# A nanobody against an Archaeoglobales Roadblock/LAMTOR2 domain protein

Our target was a Roadblock/LAMTOR2 domain-containing protein from Archaeoglobales: MLSRIYQILSILDDPSLIFIGVFRIDGDPILVRCKDKIILLKIVDWLDGHIKASLDMIVAEELGEIGTKFKDLFVRLVPLSKTLVLVMIANEEMSLYKFEMDISSLRSALS

We began with this 121-residue nanobody: QVQLVESGGGLVQAGGSLRLSCAASGFTSSINVMRWYRQAPGKEREWVAAIWSGRGSTYYADSVKGRFTISRDNAKNTVYLQMNSLKPEDTAVYYCNVFIIDVGEDSRAYWGQGTQVTVSA

Folding the sequences together gives this model.
């Protein structure tokens, strides 16, 4: 499990993504990488306040993803499996959508 | 060296209460999630509750919602689990865990040794 999650983060390790993380669908963080300390403090404030509500909405509404904006940051939550959710955060919205083929491959590998 | 030391486990009758404590030391990051897990004999370890550092948002597994309360004392770097209305099904070794978030490629989790909770019928 953990080695596969490291593979996920390695595939998505790109300068345009300030934060990437894999969370359990119940809100528990498994592995997180963030490239900027100041932005990390801002992102953690959002995660602390909103991550569980967003994941609960994904489950309740069977959403394929959630995209939202928090201050200057763009947040995208993408279910990878029944139990795992990818969280991506960037300064530019288009940066969150550069990895569609990678995400599709990850979903297939985790099914 | 990160160290987590759980305490407060014991034997209690169904319907009773216990309060677990976990004292943490050996890390400097202000950004972390402190968590409780439990493992019953012959079962996989399961997540129970979590509390984030900053605002202190709390999260619970469905099986314990309304009965368990996680809290933390940042001055003492200690997390607590107040367990009320205990059931025999809550019998397990309870583990404290800290998930440390820092800048770079490696967030890391650290585990305590566990404390036994036994709930008799």
């Amino acid at each position: 499990m953990l080695s596969r999650i490291y593979q996920i983060l390695s595939i998505l390790d790109d300068p345009s993504l300030i934060f990437i993380g894999v969370f359990r669908i119940d809100g528990d963080p498994i592995l997180v990488r963030c490239k900027d300390k100041i932005i990390l403090l801002k992102i953690v404030d959002w995660l602390d306040g909103h991550i569980k509500a967003s994941l609960d909405m994904i489950v309740a509404e069977e959403l394929g993803e959630i995209g939202t904006k928090f201050k200057d940051l763009f947040v995208r939550l993408v279910p990878l499996s029944k139990t795992l959710v990818l969280v991506m955060i960037a300064n530019e919205e288009m940066s969150l959508y550069k990895f569609e083929m990678d995400i599709s491959s990850l979903r297939s590998a985790l099914s | 060296q990160v160290q987590l030391v759980e305490s407060g486990g014991g034997l209690v009758q169904a319907g009773g209460s216990l309060r677990l404590s976990c004292a943490a030391s050996g890390f400097t990051s202000s950004i972390n999630v402190m968590r409780w897990y439990r493992q019953a004999p012959g079962k996989e370890r399961e997540w129970v509750a979590a509390i984030w550092s900053g605002r202190g948002s709390t999260y619970y597994a469905d099986s314990v919602k309304g009965r368990f309360t996680i809290s933390r004392d940042n001055a003492k770097n200690t997390v607590y689990l107040q367990m009320n209305s205990l059931k025999p099904e809550d019998t397990a070794v309870y583990y404290c865990n800290v998930f440390i978030i820092d800048v770079g490629e490696d967030s890391r989790a650290y585990w305590g040794q566990g404390t036994q909770v036994t709930v008799s019928a």

Let's look at the site. On the target, strand residues I30 to C34 followed a loop carrying D26, G27, D28 and P29. Nearby, a helix presented hydrophobic L40, L41, V44 and L47 alongside acidic D45 and D48. Numbering runs sequentially along each chain, without an antibody scheme.

Every structure and outcome here came from computer prediction, with no experimental confirmation. In each round, a script mutated the running best, initially the starting design.

## R35→I

Judged against the running best, R35→I conferred diminished predicted binding. In the binder's CDR1, R35 had formed a salt bridge with the target's D28 and a hydrogen bond to the P29 backbone. Isoleucine can do neither, which probably explains why the variant had no reliable pose.

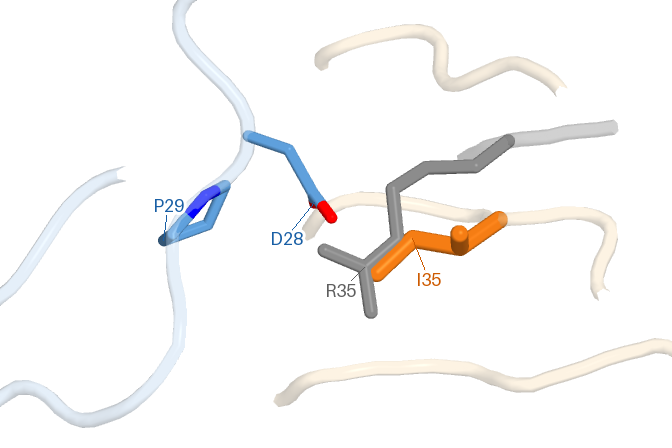
R35→I near the target's D28 and P29, with the old side chain gray, the new one orange and target residues blue. These views use one predicted model apiece and draw its polar contacts as dashes; only those that persist from model to model count as bonds in the text.

## R35→Y

Think of R35→Y as a predicted downgrade to binding. Its placement was uncertain too. Tyrosine can donate a hydrogen bond but offers the target's D28 no positive charge, so polarity alone seemed insufficient.

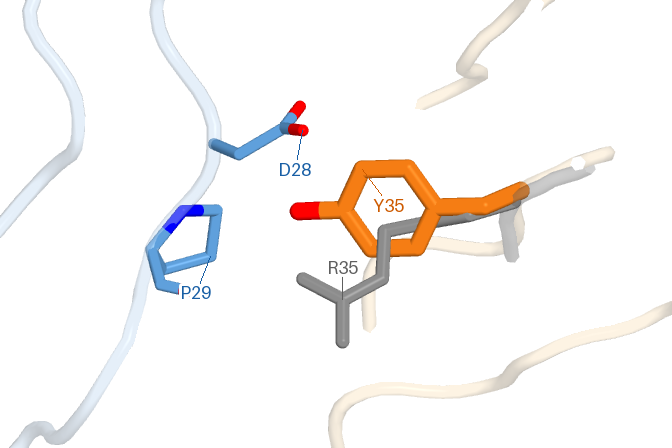
R35→Y with the target's D28 and P29.

## E105→G

Carrying E105→G, the binder was expected to attach less firmly. This CDR3 glutamate had only grazed the target's V32 and R33, so its contacts don't explain why the pose became unreliable. Perhaps glycine made the loop too flexible.

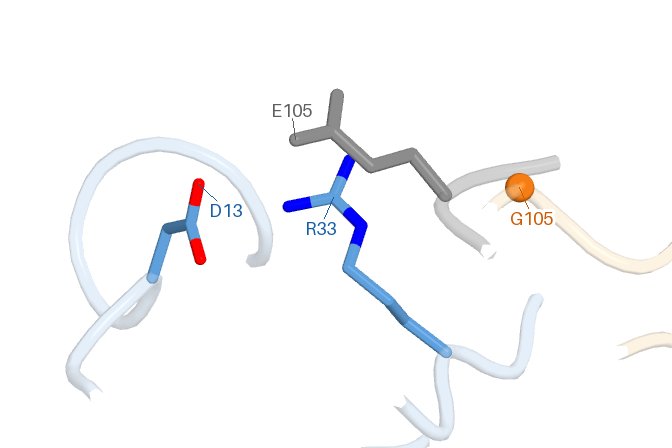
E105→G with the target's D13 and R33.

## Y59→L

The Y59→L variant was a better predicted binder than the running best, and it was carried forward. In CDR2, tyrosine had hydrogen-bonded to the target's D48 backbone and lain against K52. Leucine gave up that bond, kept K52 and added G27. A snug nonpolar fit apparently mattered more than the hydroxyl.

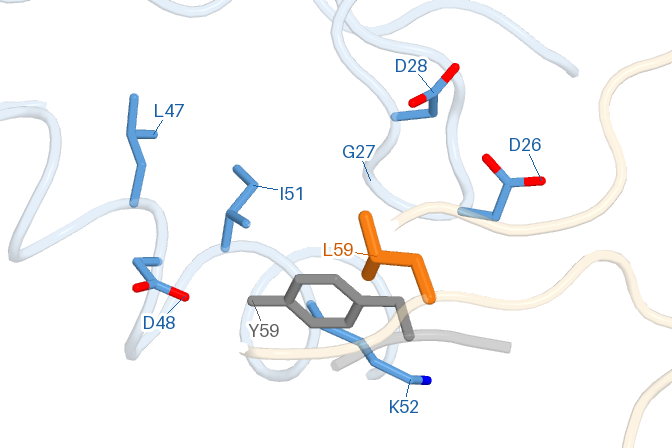
Y59→L amid target residues including G27, D48 and K52.

## I101→M/G104→Y

Carrying I101→M/G104→Y, the binder formed a modelled interaction that roughly matched that of the running best, so neither CDR3 mutation was kept. Methionine traded isoleucine's contact with the target's L40 for V32 and V44. Tyrosine retained glycine's backbone bond to the target's C34, and added packing and a hydrogen bond at K35. The binder's D102 also gained a salt bridge to the target's K37. Notice that the extra contacts brought no clear benefit.

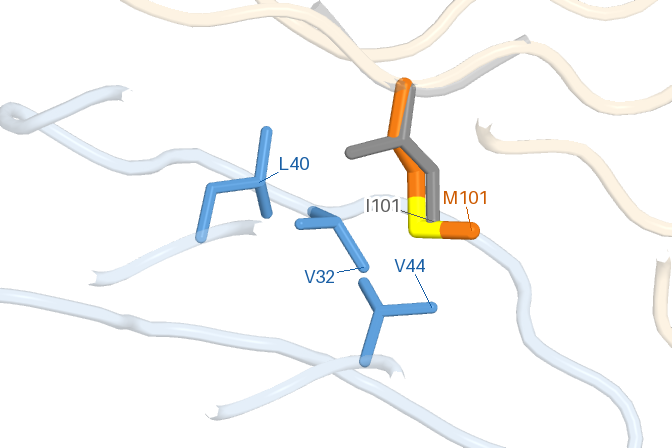
I101→M with the target's V32, L40 and V44.

## W52→S

Against the running best, W52→S conferred sharply diminished predicted binding. This CDR2 tryptophan had covered the target's F23, V44, L47 and D48. Small, polar serine presumably left that largely hydrophobic patch unfilled, and no convincing complex emerged.

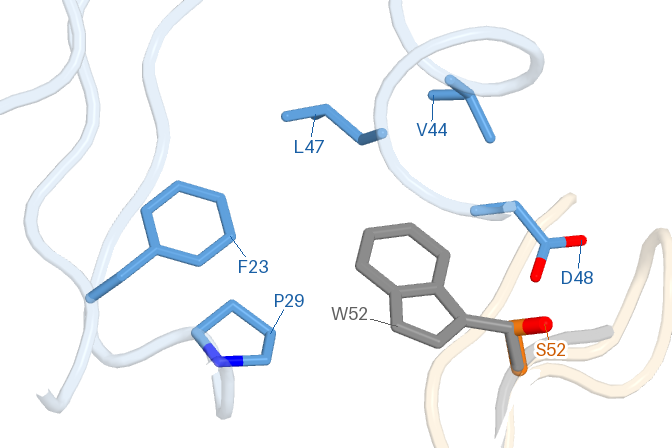
W52→S laid onto the earlier pose, with target residues including F23, V44 and L47.

## V103→F

Think of V103→F as a large predicted downgrade. The CDR3 valine had nestled against the target's K35, D36 and K37. With phenylalanine the binder could not be placed dependably, possibly because the ring was too bulky for that turn.

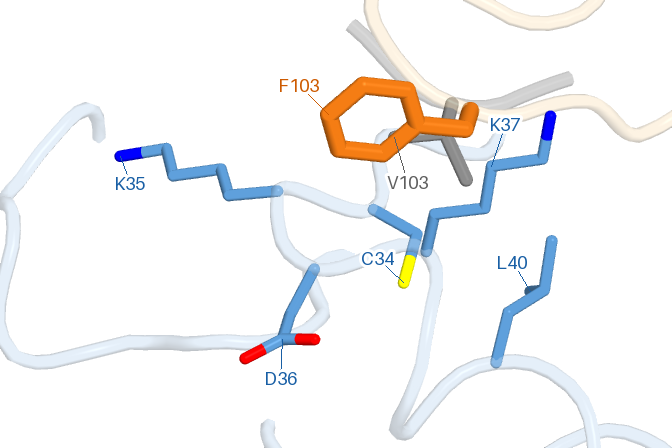
V103→F with target residues including K35, D36 and K37.

## W52→A

Carrying W52→A, the binder was expected to attach far less firmly, and its pose was again doubtful. Alanine is nonpolar, yet it failed as serine had. That pointed to the loss of tryptophan's broad surface against the target's F23, V44 and L47.

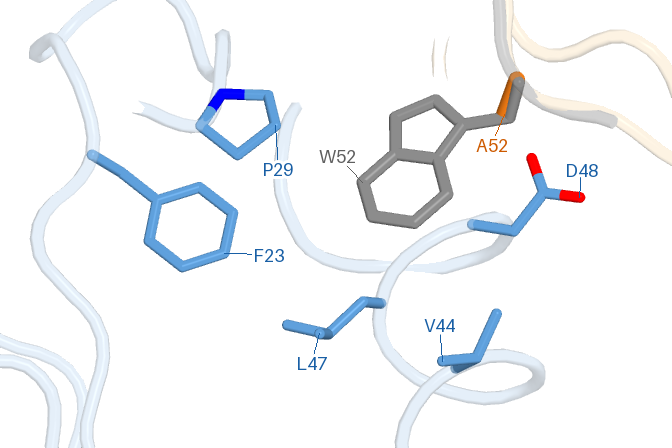
W52→A laid onto the earlier pose, with target residues including F23, V44 and L47.

## L59→V

The L59→V variant was a far worse predicted binder than the running best, with no trustworthy pose. Leucine had touched the target's G27 and K52. Valine is shorter than both leucine and tyrosine and branches nearer the backbone, so it may have lacked the reach.

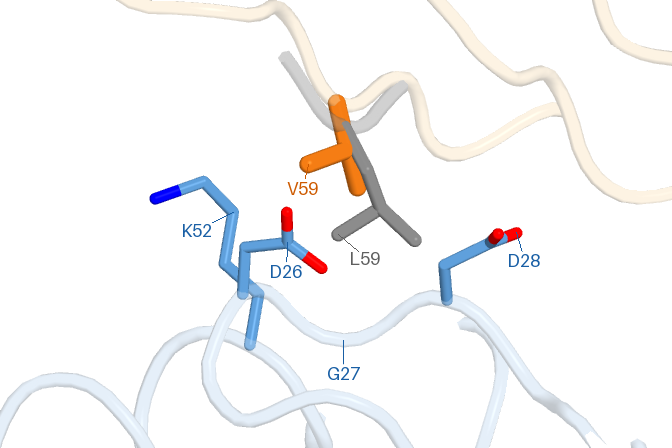
L59→V with target residues including G27 and K52.

## G54→R/S57→G

Carrying G54→R/S57→G, the binder formed a stronger modelled interaction, and this became the running best. In CDR2, G54 had merely brushed the target's D48. Arginine lay along L41 and V44, bonded to D48 through its backbone, and took over the D45 salt bridge from the binder's R55. Glycine at 57 shed serine's side-chain contacts with D48 but kept the backbone bond. Better coverage of the helix may have helped, though neither mutation was tried alone.

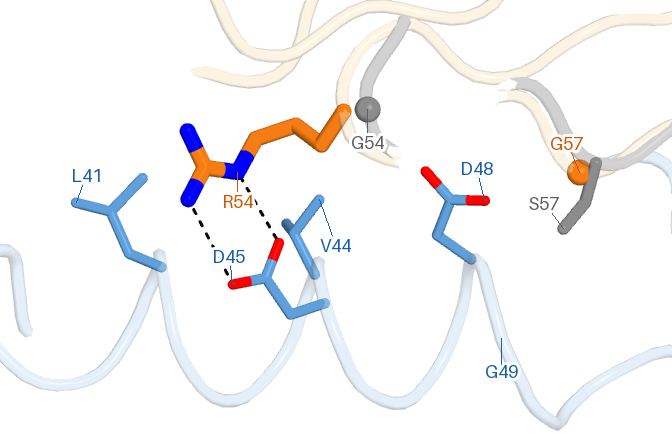
G54→R/S57→G with target residues including L41, V44, D45 and D48.

## W52→M/G104→I

Judged against the running best, W52→M/G104→I conferred greatly diminished predicted binding and left the pose unresolved. Flexible methionine may have covered the target's hydrophobic patch less well than tryptophan, or branched isoleucine may have disturbed the backbone bond to the target's C34. We couldn't separate the two.

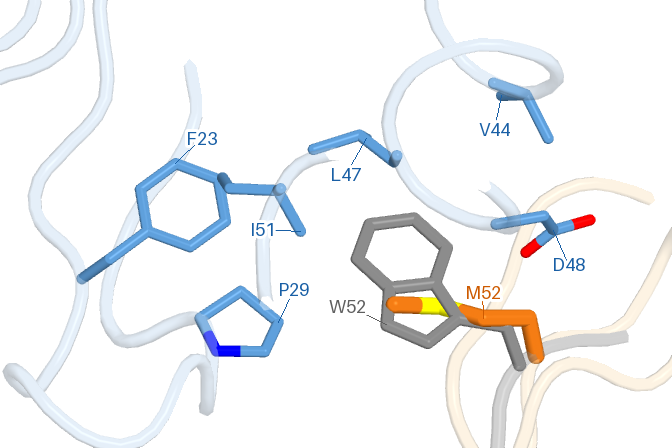
W52→M with target residues including F23, V44 and L47.

## F99→P

Think of F99→P as a major predicted downgrade. In CDR3, phenylalanine had rested along the target's P29 to V32. Proline restricts the backbone and lacks an amide hydrogen, so it may have distorted the base of the loop; no credible pose was found.

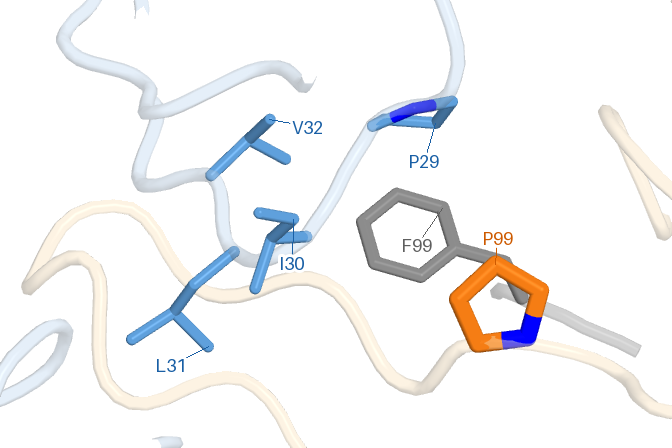
F99→P laid onto the earlier pose, with the target's P29 to V32.

## S107→I

Carrying S107→I, the binder was expected to attach much less firmly. This CDR3 serine had bonded to the target's V32 backbone through both its own backbone and its hydroxyl. Isoleucine lacks the hydroxyl and could crowd that pairing, which may be why its placement was unreliable.

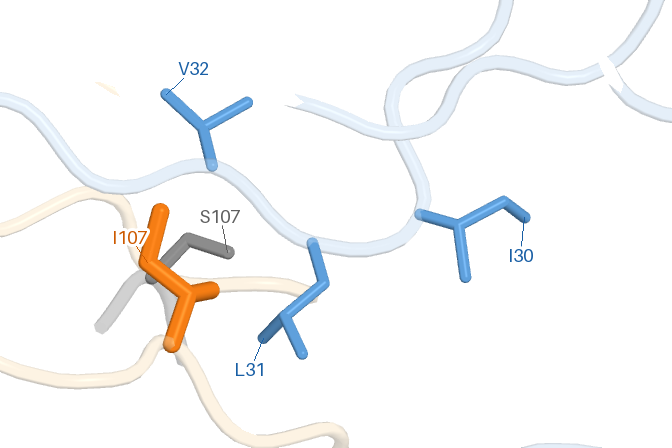
S107→I with the target's I30, L31 and V32.

## R35→H

The R35→H variant was a far worse predicted binder than the running best, with an uncertain pose. Histidine is shorter than arginine and mostly uncharged at neutral pH. Like isoleucine and tyrosine, it probably couldn't replace the salt bridge to the target's D28.

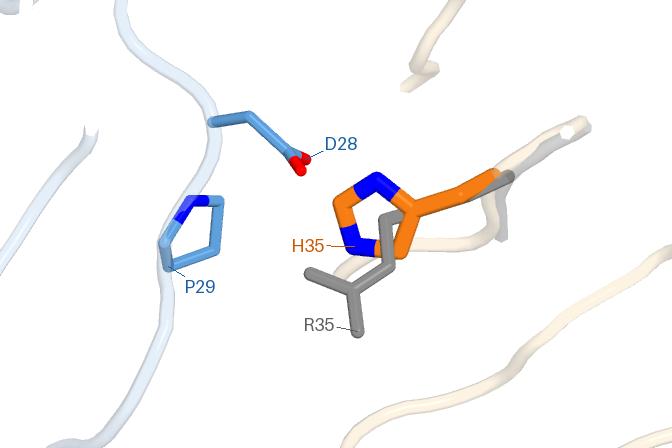
R35→H laid onto the earlier pose, with the target's D28 and P29.

## R54→L

Carrying R54→L, the binder formed a modelled interaction about as strong as that of the running best, so arginine stayed. Leucine preserved the packing on the target's L41 and V44 and the backbone bond to D48. Meanwhile, the binder's R55 reclaimed the D45 salt bridge, and its W52 reached the target's P29. Charge at 54 seemed dispensable when a neighbor could supply it.

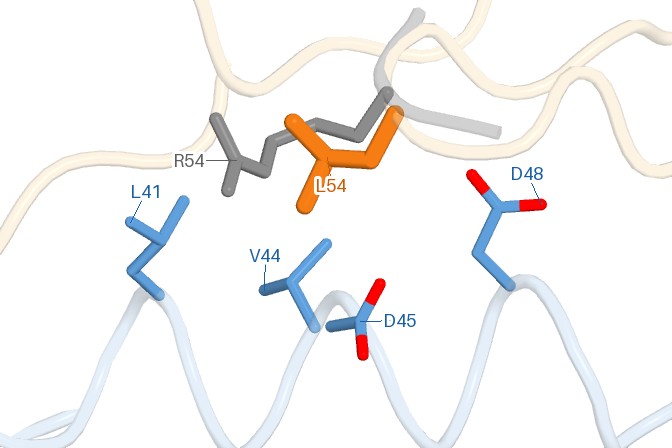
R54→L with the target's L41, V44, D45 and D48.

## F99→L

Against the running best, F99→L conferred improved predicted binding, and it was kept. Of phenylalanine's contacts with the target's P29 to V32, leucine retained only P29. Elsewhere, the binder's framework Y37 switched its hydrogen bond from the target's D28 to R24, while the binder's W47 met R24 and its W52 met P29. The smaller side chain may have let the surfaces settle together, without proline's backbone constraint.

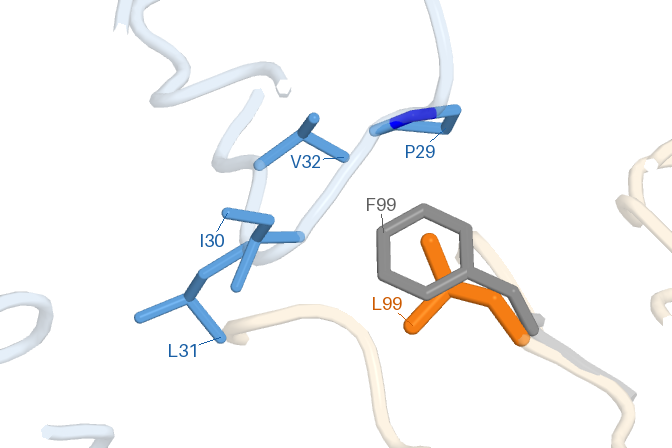
F99→L with the target's P29 to V32.

## I31→V/R35→K/D106→N

Think of I31→V/R35→K/D106→N as a predicted upgrade, and all three were carried forward. In CDR1, valine kept isoleucine's contact with the target's V44 but lost L40 and L41. Lysine preserved arginine's D28 salt bridge and P29 backbone bond, consistent with a need for positive charge. In CDR3, asparagine stayed against the target's Y6 and replaced aspartate's R33 salt bridge with a hydrogen bond. The binder's V103 shifted from the target's K35 to L40. These contacts don't obviously explain the gain, and no single mutation can take the credit.

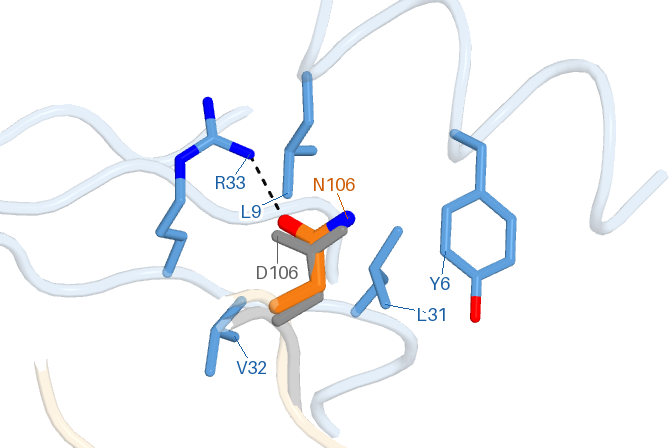
D106→N with target residues including Y6 and R33.

## What this target wants from a binder

The overall best carried I31→V/R35→K/G54→R/S57→G/Y59→L/F99→L/D106→N and was predicted to bind far better than the start, in a confidently modelled pose: QVQLVESGGGLVQAGGSLRLSCAASGFTSSVNVMKWYRQAPGKEREWVAAIWSRRGGTLYADSVKGRFTISRDNAKNTVYLQMNSLKPEDTAVYYCNVLIIDVGENSRAYWGQGTQVTVSA

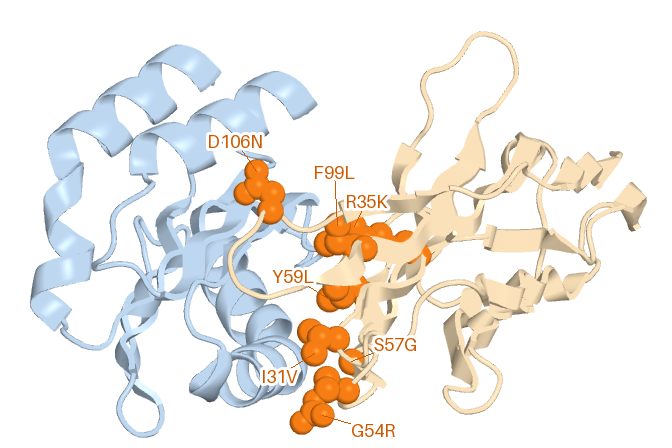
The final complex, with the target pale blue, the binder pale orange and side chains that differ from the start as orange spheres.

So what should you take away? The predictions favored a long, positive side chain at binder position 35, facing the target's D28, and tryptophan at 52, over the hydrophobic patch around the target's V44 and L47. Binder position 54 accepted arginine or leucine against the helix, with an arginine at 54 or 55 available for the target's D45. Leucine did best among the residues tried at binder positions 59 and 99.

The favored designs also kept backbone hydrogen bonds from CDR2 to the target's D48, and from the binder's G104 and S107 to the target's C34 and V32, with compact valine at 103 and serine at 107.

On the binder, the predictions argued against uncharged residues at 35, small ones at 52, valine at 59, proline at 99, phenylalanine at 103, glycine at 105 and isoleucine at 107. Overall, they appeared to reward fit more than additional contacts.